Designing a minibinder for a DUF167 domain-containing protein from the Patescibacteria group

Target sequence: MYVKVRVISGSKKEEVIVEKPNYFKIFVHEKAKQNLANKRILEIIAKQYNVLPKQVRIINGHHSPSKLLSVDV

Starting binder: SREERRRLIREAKEKLEALMDKIDEIFEGSDDEDAADVERRIHLYVRQYQRLQSLLSALEEDEEDDEEIEELVQEAIEAVQELLNQ

Structure prediction before any mutation:
């Protein structure tokens, strides 16, 4: 299953907005240092689909605010 | 050759970007309410993306100018071009 995410980093408040099915806009506290933000994004998406974080992978956009993910459901 | 290697790296990166643009178009512009059909269409492009990305990574790490890797990258570029032409 494929999921698109637009990430806004360095936010005061963490927030998840569903733009449409499998398309999310996510605000995270973590700065654009991608390892920290990416880890949080995987956790947030795993929660959305009720899976473990290890079941969510970044296919594209490791260093970009626009990310394509796969979710193993 | 170094020149052929540089050309292959450049073309592979261009094809990867084109694949992602196509995937983005499907996410943004599909009026198709059948999620299974949308998923199947995206999967075709993601399969090619992952294959070409893996071969590009091998090419960039290849210190011996391996012709076999270059041939595989060229074949993947051509397969991607055929998919994008559909």
């Amino acid at each position: 299953m494929y999921v698109k995410v637009r990430v806004i980093s360095g936010s005061k408040k963490e927030e998840v907005i569903v733009e449409k099915p499998n398309y999310f806009k996510i605000f995270v506290h973590e700065k654009a240092k991608q390892n920290l933000a990416n880890k949080r994004i995987l956790e947030i998406i795993a929660k959305q689909y009720n899976v473990l974080p290890k079941q969510v992978r970044i296919i594209n956009g490791h260093h970009s605010p626009s990310k394509l993910l796969s979710v193993d459901v | 050759s170094r020149e052929e290697r540089r050309r292959l790296i450049r073309e592979a990166k261009e094809k990867l970007e084109a694949l992602m643009d196509k995937i983005d178009e499907i996410f943004e512009g599909s009026d198709d309410e059948d999620a299974a059909d949308v998923e199947r269409r995206i999967h075709l492009y993601v399969r090619q993306y992952q294959r070409l990305q893996s071969l590009l990574s091998a090419l960039e790490e290849d210190e011996e100018d391996d012709e076999e890797i270059e041939e595989l990258v060229q074949e993947a570029i051509e397969a991607v071009q055929e998919l994008l032409n559909q």

All structures here are computed, and every verdict on binding is a prediction drawn from them, not a measurement.

1. Does the M20→K/I23→F/D24→N variant show enhanced affinity over the starting binder, our first working design? Prediction: no, greatly diminished, with no reliable complex. In the binder's first helix, M20 and I23 rest against target L68, and D24 forms a salt bridge with target K4. Adding charge and bulk beside that leucine while neutralizing the lysine's partner could all contribute.

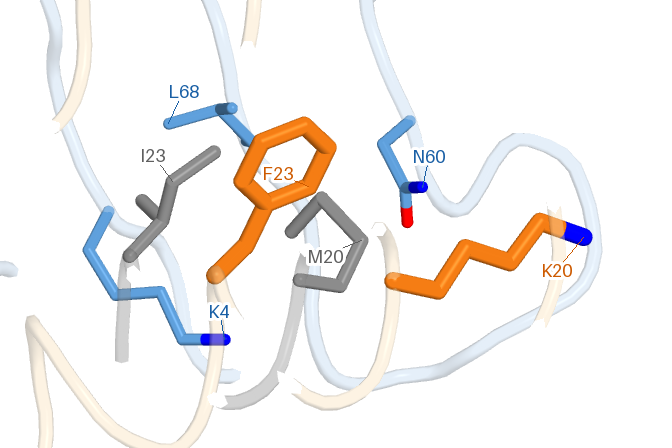
M20→K and I23→F near target K4, N60 and L68, with old side chains gray, new ones orange and target residues blue. In every panel, a dashed line is a polar contact in that particular model; only those that persist from model to model count as bonds in the text.

2. Would you expect M20→L/F27→Q/E39→I/Q50→V to loosen the binder's hold? Prediction: yes, severely, leaving its placement uncertain. Binder F27, also in the first helix, lies across target Y2, V3, K4 and L68, while E39 in the second hydrogen-bonds to the backbone of target M1. Glutamine offers less nonpolar surface, and isoleucine's side chain cannot hydrogen-bond.

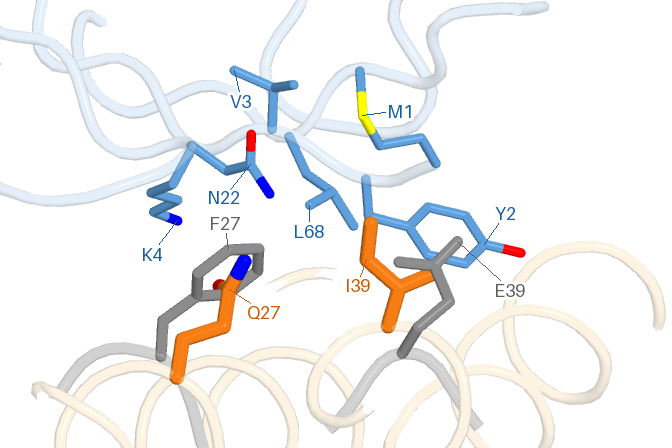
F27→Q and E39→I, overlaid on the earlier pose, near target M1, Y2, V3, K4 and L68.

3. Any binding benefit from D24→P/F27→I/E28→Y/V46→A? Prediction: none, it is a major liability, and no trustworthy complex emerges. Proline removes the acid facing target K4 and may distort the first helix. Smaller residues at 27 and 46 also offer less surface to target Y2, so several causes are plausible.

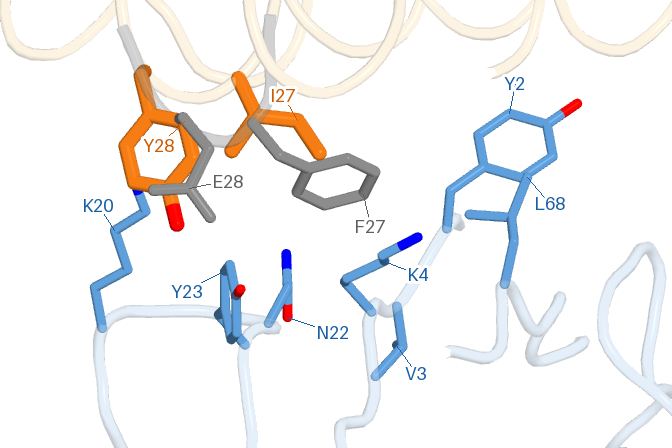
F27→I and E28→Y, overlaid on the earlier pose, near target Y2, K4, K20 and L68.

4. Does M20→L/F27→L/E39→R enhance affinity? Prediction: no, it falls sharply, and the binder finds no clear position. The leucines stay hydrophobic but may not reproduce methionine's reach or phenylalanine's flat face. Arginine also reverses the charge beside the target's amino terminus.

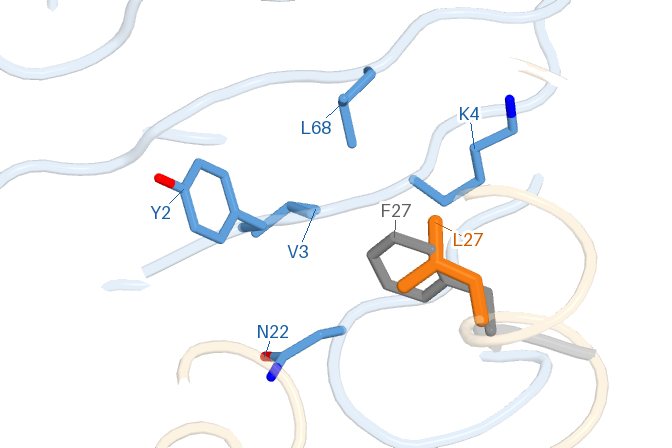
F27→L, overlaid on the earlier pose, near target Y2, V3, K4 and L68.

5. Would you expect M20→T/F27→W/Y49→Q to loosen the hold? Prediction: yes, drastically, with no dependable binding arrangement. Binder M20 and Y49 both touch target N60, and Y49 also meets target I59. Shrinking both while enlarging the ring at 27 may upset the fit of the two helices.

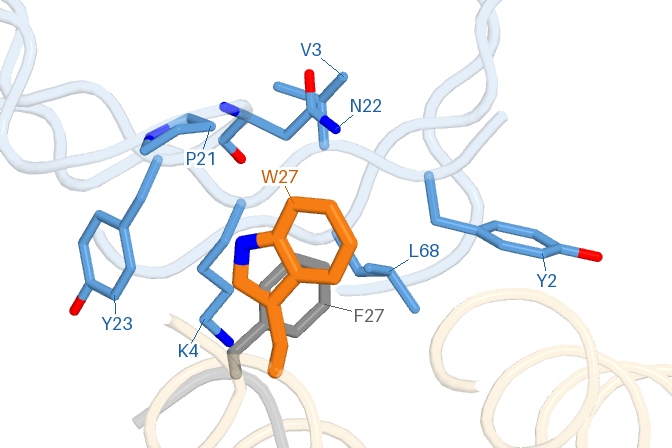
F27→W, overlaid on the earlier pose, near target Y2, K4, Y23 and L68.

6. Any benefit from M20→V/E39→L? Prediction: none, it does great harm, and the complex is unresolved. Valine may be too short to reach target N60 and L68, and leucine gives up the hydrogen bond to target M1. Even with binder F27 intact, this pair is poorly tolerated.

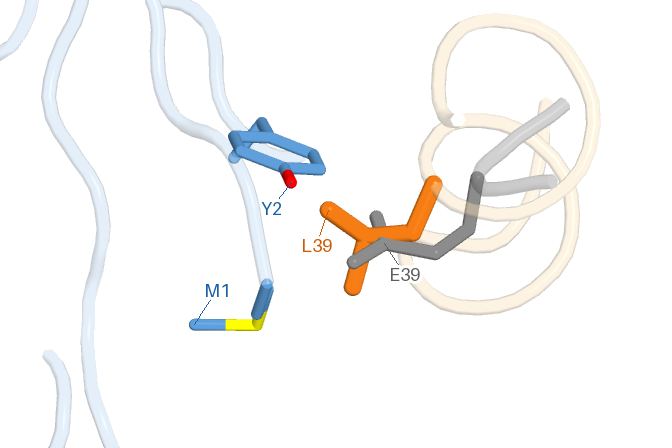
E39→L, overlaid on the earlier pose, near target M1 and Y2.

7. Does A12→G/F27→W/I42→V/R47→V enhance affinity? Prediction: no, it is diminished. Binder W27 keeps phenylalanine's contacts and adds target Y23, but V42 only grazes target Y2, which isoleucine met fully. Positions 12 and 47 stay off the interface. Although binder S30 gains a hydrogen bond to target K20, contacts with target M1, I59 and L68 are lost, suggesting a shifted fit.

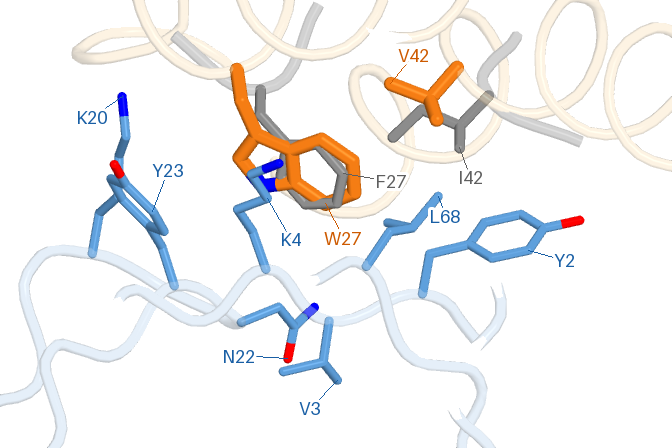
F27→W and I42→V near target Y2, K4, K20, Y23 and L68.

8. Would you expect I23→K/Y49→R to loosen the hold? Prediction: yes, greatly, and no credible complex forms. Both substitutions put positive charge against nonpolar target residues, L68 for position 23 and I59 for position 49, which probably suits neither site.

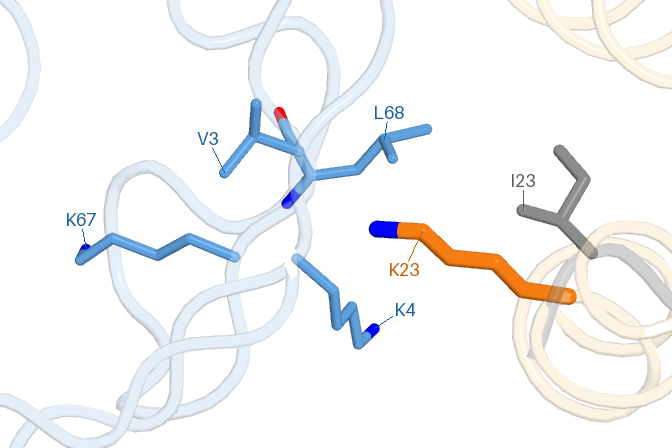
I23→K, overlaid on the earlier pose, near target K4, K67 and L68.

9. Any benefit from H43→V/Y49→S/Q53→Y? Prediction: yes, a benefit, and this becomes the working design. In the second helix, Y53 reaches target H62, where glutamine made no lasting contact. S49 keeps the hydrogen bond to target N60 but leaves I59, and V43 loses histidine's contacts with target Y2. The first helix also adjusts: L16 gains a backbone hydrogen bond with target N60 and M20 adds target K4 and K67, while F27 slips off target Y2 and V3. The new ring contact and this resettling may outweigh the losses.

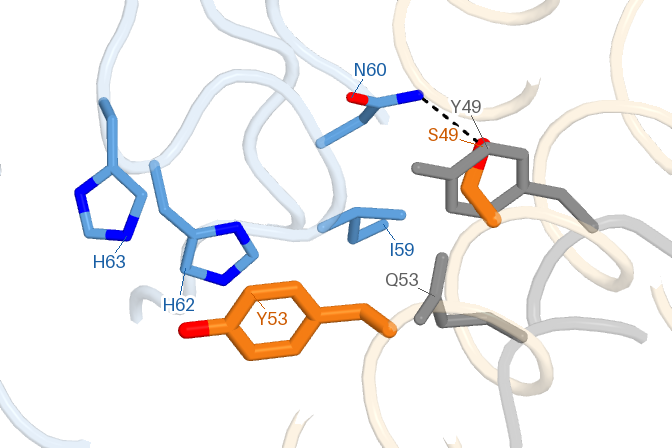
Y49→S and Q53→Y near target I59, N60, H62 and H63.

10. Does L16→Q/A35→S/E39→L enhance affinity? Prediction: no, it drops steeply, with no convincing placement. Binder A35 only brushes target N22, and E39 lies against target Y2. Since L16 bonds to target N60 through backbone, any cost there may lie in how leucine supports the helix.

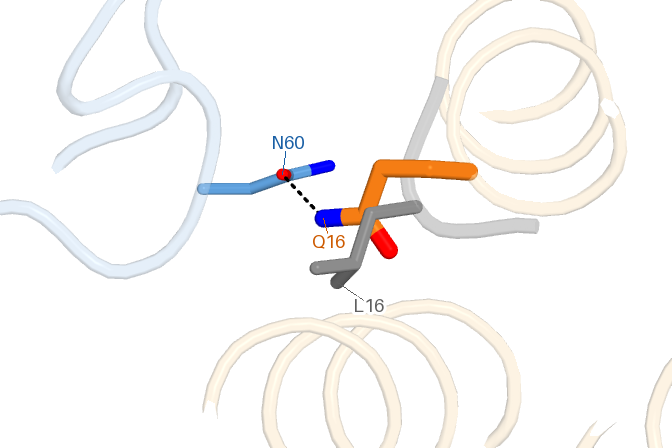
L16→Q beside target N60.

11. Would you expect L16→F/L19→Q/M20→F to loosen the hold? Prediction: yes, markedly, leaving the complex undefined. Binder M20 fits among target K4, N60, K67 and L68, with L16 and L19 also near N60. Two rigid rings may not fit a space that flexible methionine helps fill.

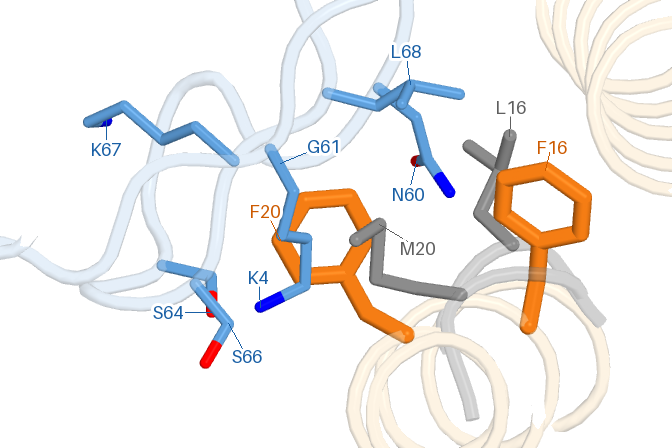
M20→F and L16→F near target K4, N60, K67 and L68.

12. Any benefit from A35→D/Q50→D? Prediction: none, it is a liability. Binder D35 hydrogen-bonds to target N22, and D50 trades glutamine's faint contact with target I59 for a salt bridge to target R57. Binder S30 loses its hydrogen bond to target K20, but the contacts do not readily explain the decline.

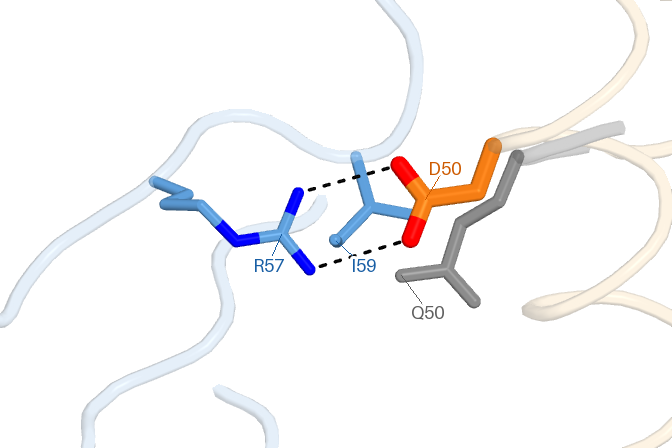
Q50→D near target R57 and I59.

13. Does I23→V/Q50→M enhance affinity? Prediction: yes, and the working design takes both substitutions. Binder V23 still meets target L68, while M50 settles against target I59, which glutamine scarcely reached. That hydrophobic contact plausibly helps, even as binder S30 and D31 lose their polar links to target K20.

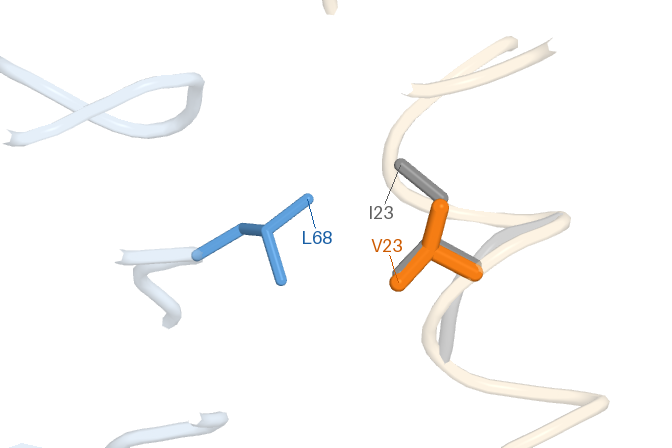
I23→V beside target L68.

14. Would you expect L16→S/E39→D to loosen the hold? Prediction: yes, severely, with no reliable docking. Aspartate keeps the charge at 39 but may be too short to lie against target Y2. Serine strips nonpolar bulk from the helix near target N60, so either could be responsible.

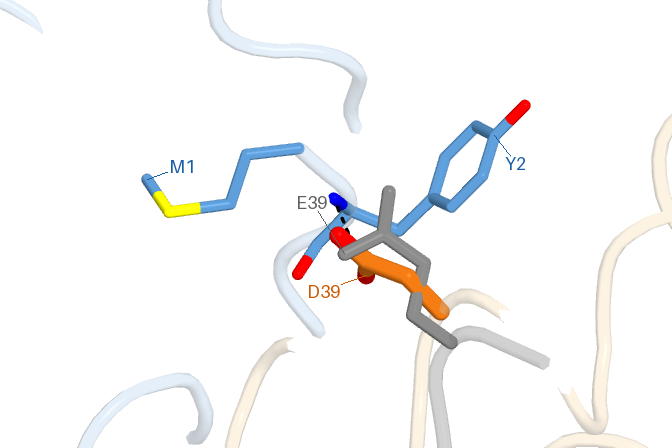
E39→D near target M1 and Y2.

15. Any benefit from A35→D/V43→H/V46→A/M50→D? Prediction: yes, a benefit, and all four enter the working design. The restored binder H43 leans on target Y2 and hydrogen-bonds to it, while A46 keeps Y2 but releases target I59. Binder D50 and S49 both touch I59, and D50 pairs with target R57. D35 makes no lasting contact, and binder D24 loses a hydrogen bond to target S66. The same two aspartates fared worse in step 12, so their value seems to depend on context, perhaps the histidine or the room alanine leaves.

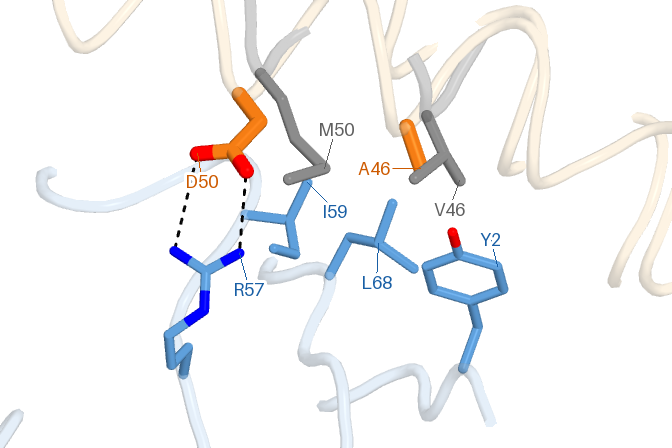
V46→A and M50→D near target Y2, R57, I59 and L68.

16. Does K13→L/V23→I enhance affinity? Prediction: no, it is comparable, and the working design stays as it is. Position 13 remains off the interface, and isoleucine meets target L68 just as valine does. Either branched side chain seems adequate at 23.

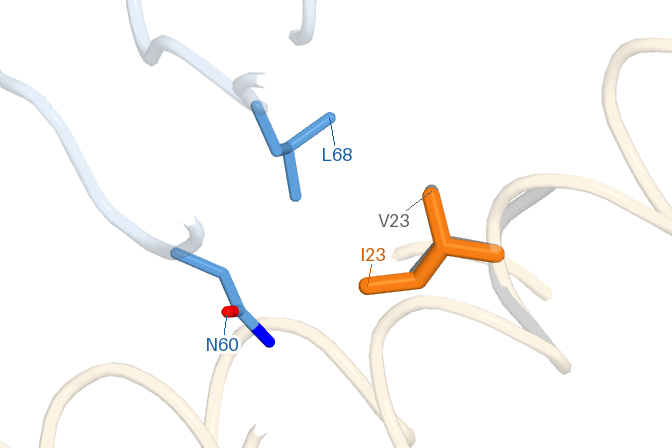
V23→I near target N60 and L68.

17. Would you expect D24→S/E39→D/E82→A to loosen the hold? Prediction: yes, drastically, and the binder's position becomes uncertain. Serine cannot form the salt bridge to target K4, and the shorter acid at 39 may miss target M1 and Y2. Binder E82, in the third helix, has no regular target contact and is a less likely cause.

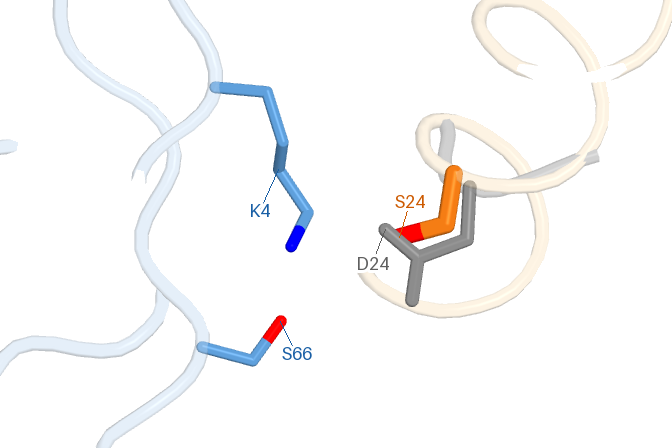
D24→S, overlaid on the earlier pose, near target K4 and S66.

The best design overall comes from step 15. It differs from the start by I23→V/A35→D/V46→A/Y49→S/Q50→D/Q53→Y and is predicted to bind far better, through a confidently modelled interface.

Final binder: SREERRRLIREAKEKLEALMDKVDEIFEGSDDEDDADVERRIHLYARQSDRLYSLLSALEEDEEDDEEIEELVQEAIEAVQELLNQ

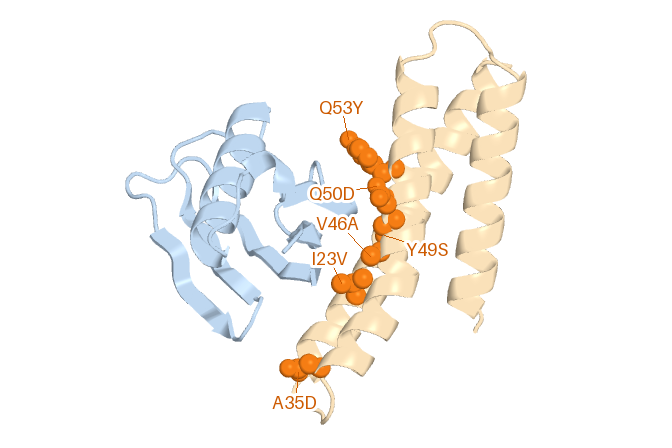
The final complex, with the target pale blue, the binder pale orange and side chains that differ from the start as orange spheres.

The predictions favor a binder that lays two helices across the target's strands. The first helix does best with leucine at 16 near target N60, flexible methionine at 20 among target K4, N60, K67 and L68, and valine or isoleucine at 23 against L68. Aspartate at 24 pairs with target K4, and phenylalanine at 27 covers target V3 and K4.

In the second helix, the favored arrangement surrounds target Y2 with binder E39, I42, H43 and A46, with E39 also bonding to the backbone of target M1. Serine at 49 hydrogen-bonds to target N60, and tyrosine at 53 engages target H62 and H63. Position 50 can offer methionine to target I59 or, with suitable neighbors, aspartate to target R57.

Avoid positive charge against target I59 and L68, and be wary of replacing binder L16, M20, D24, F27 or E39, even conservatively. Every variant altering one of these five is predicted to bind worse, though each carries other substitutions too, so no single position can take the blame.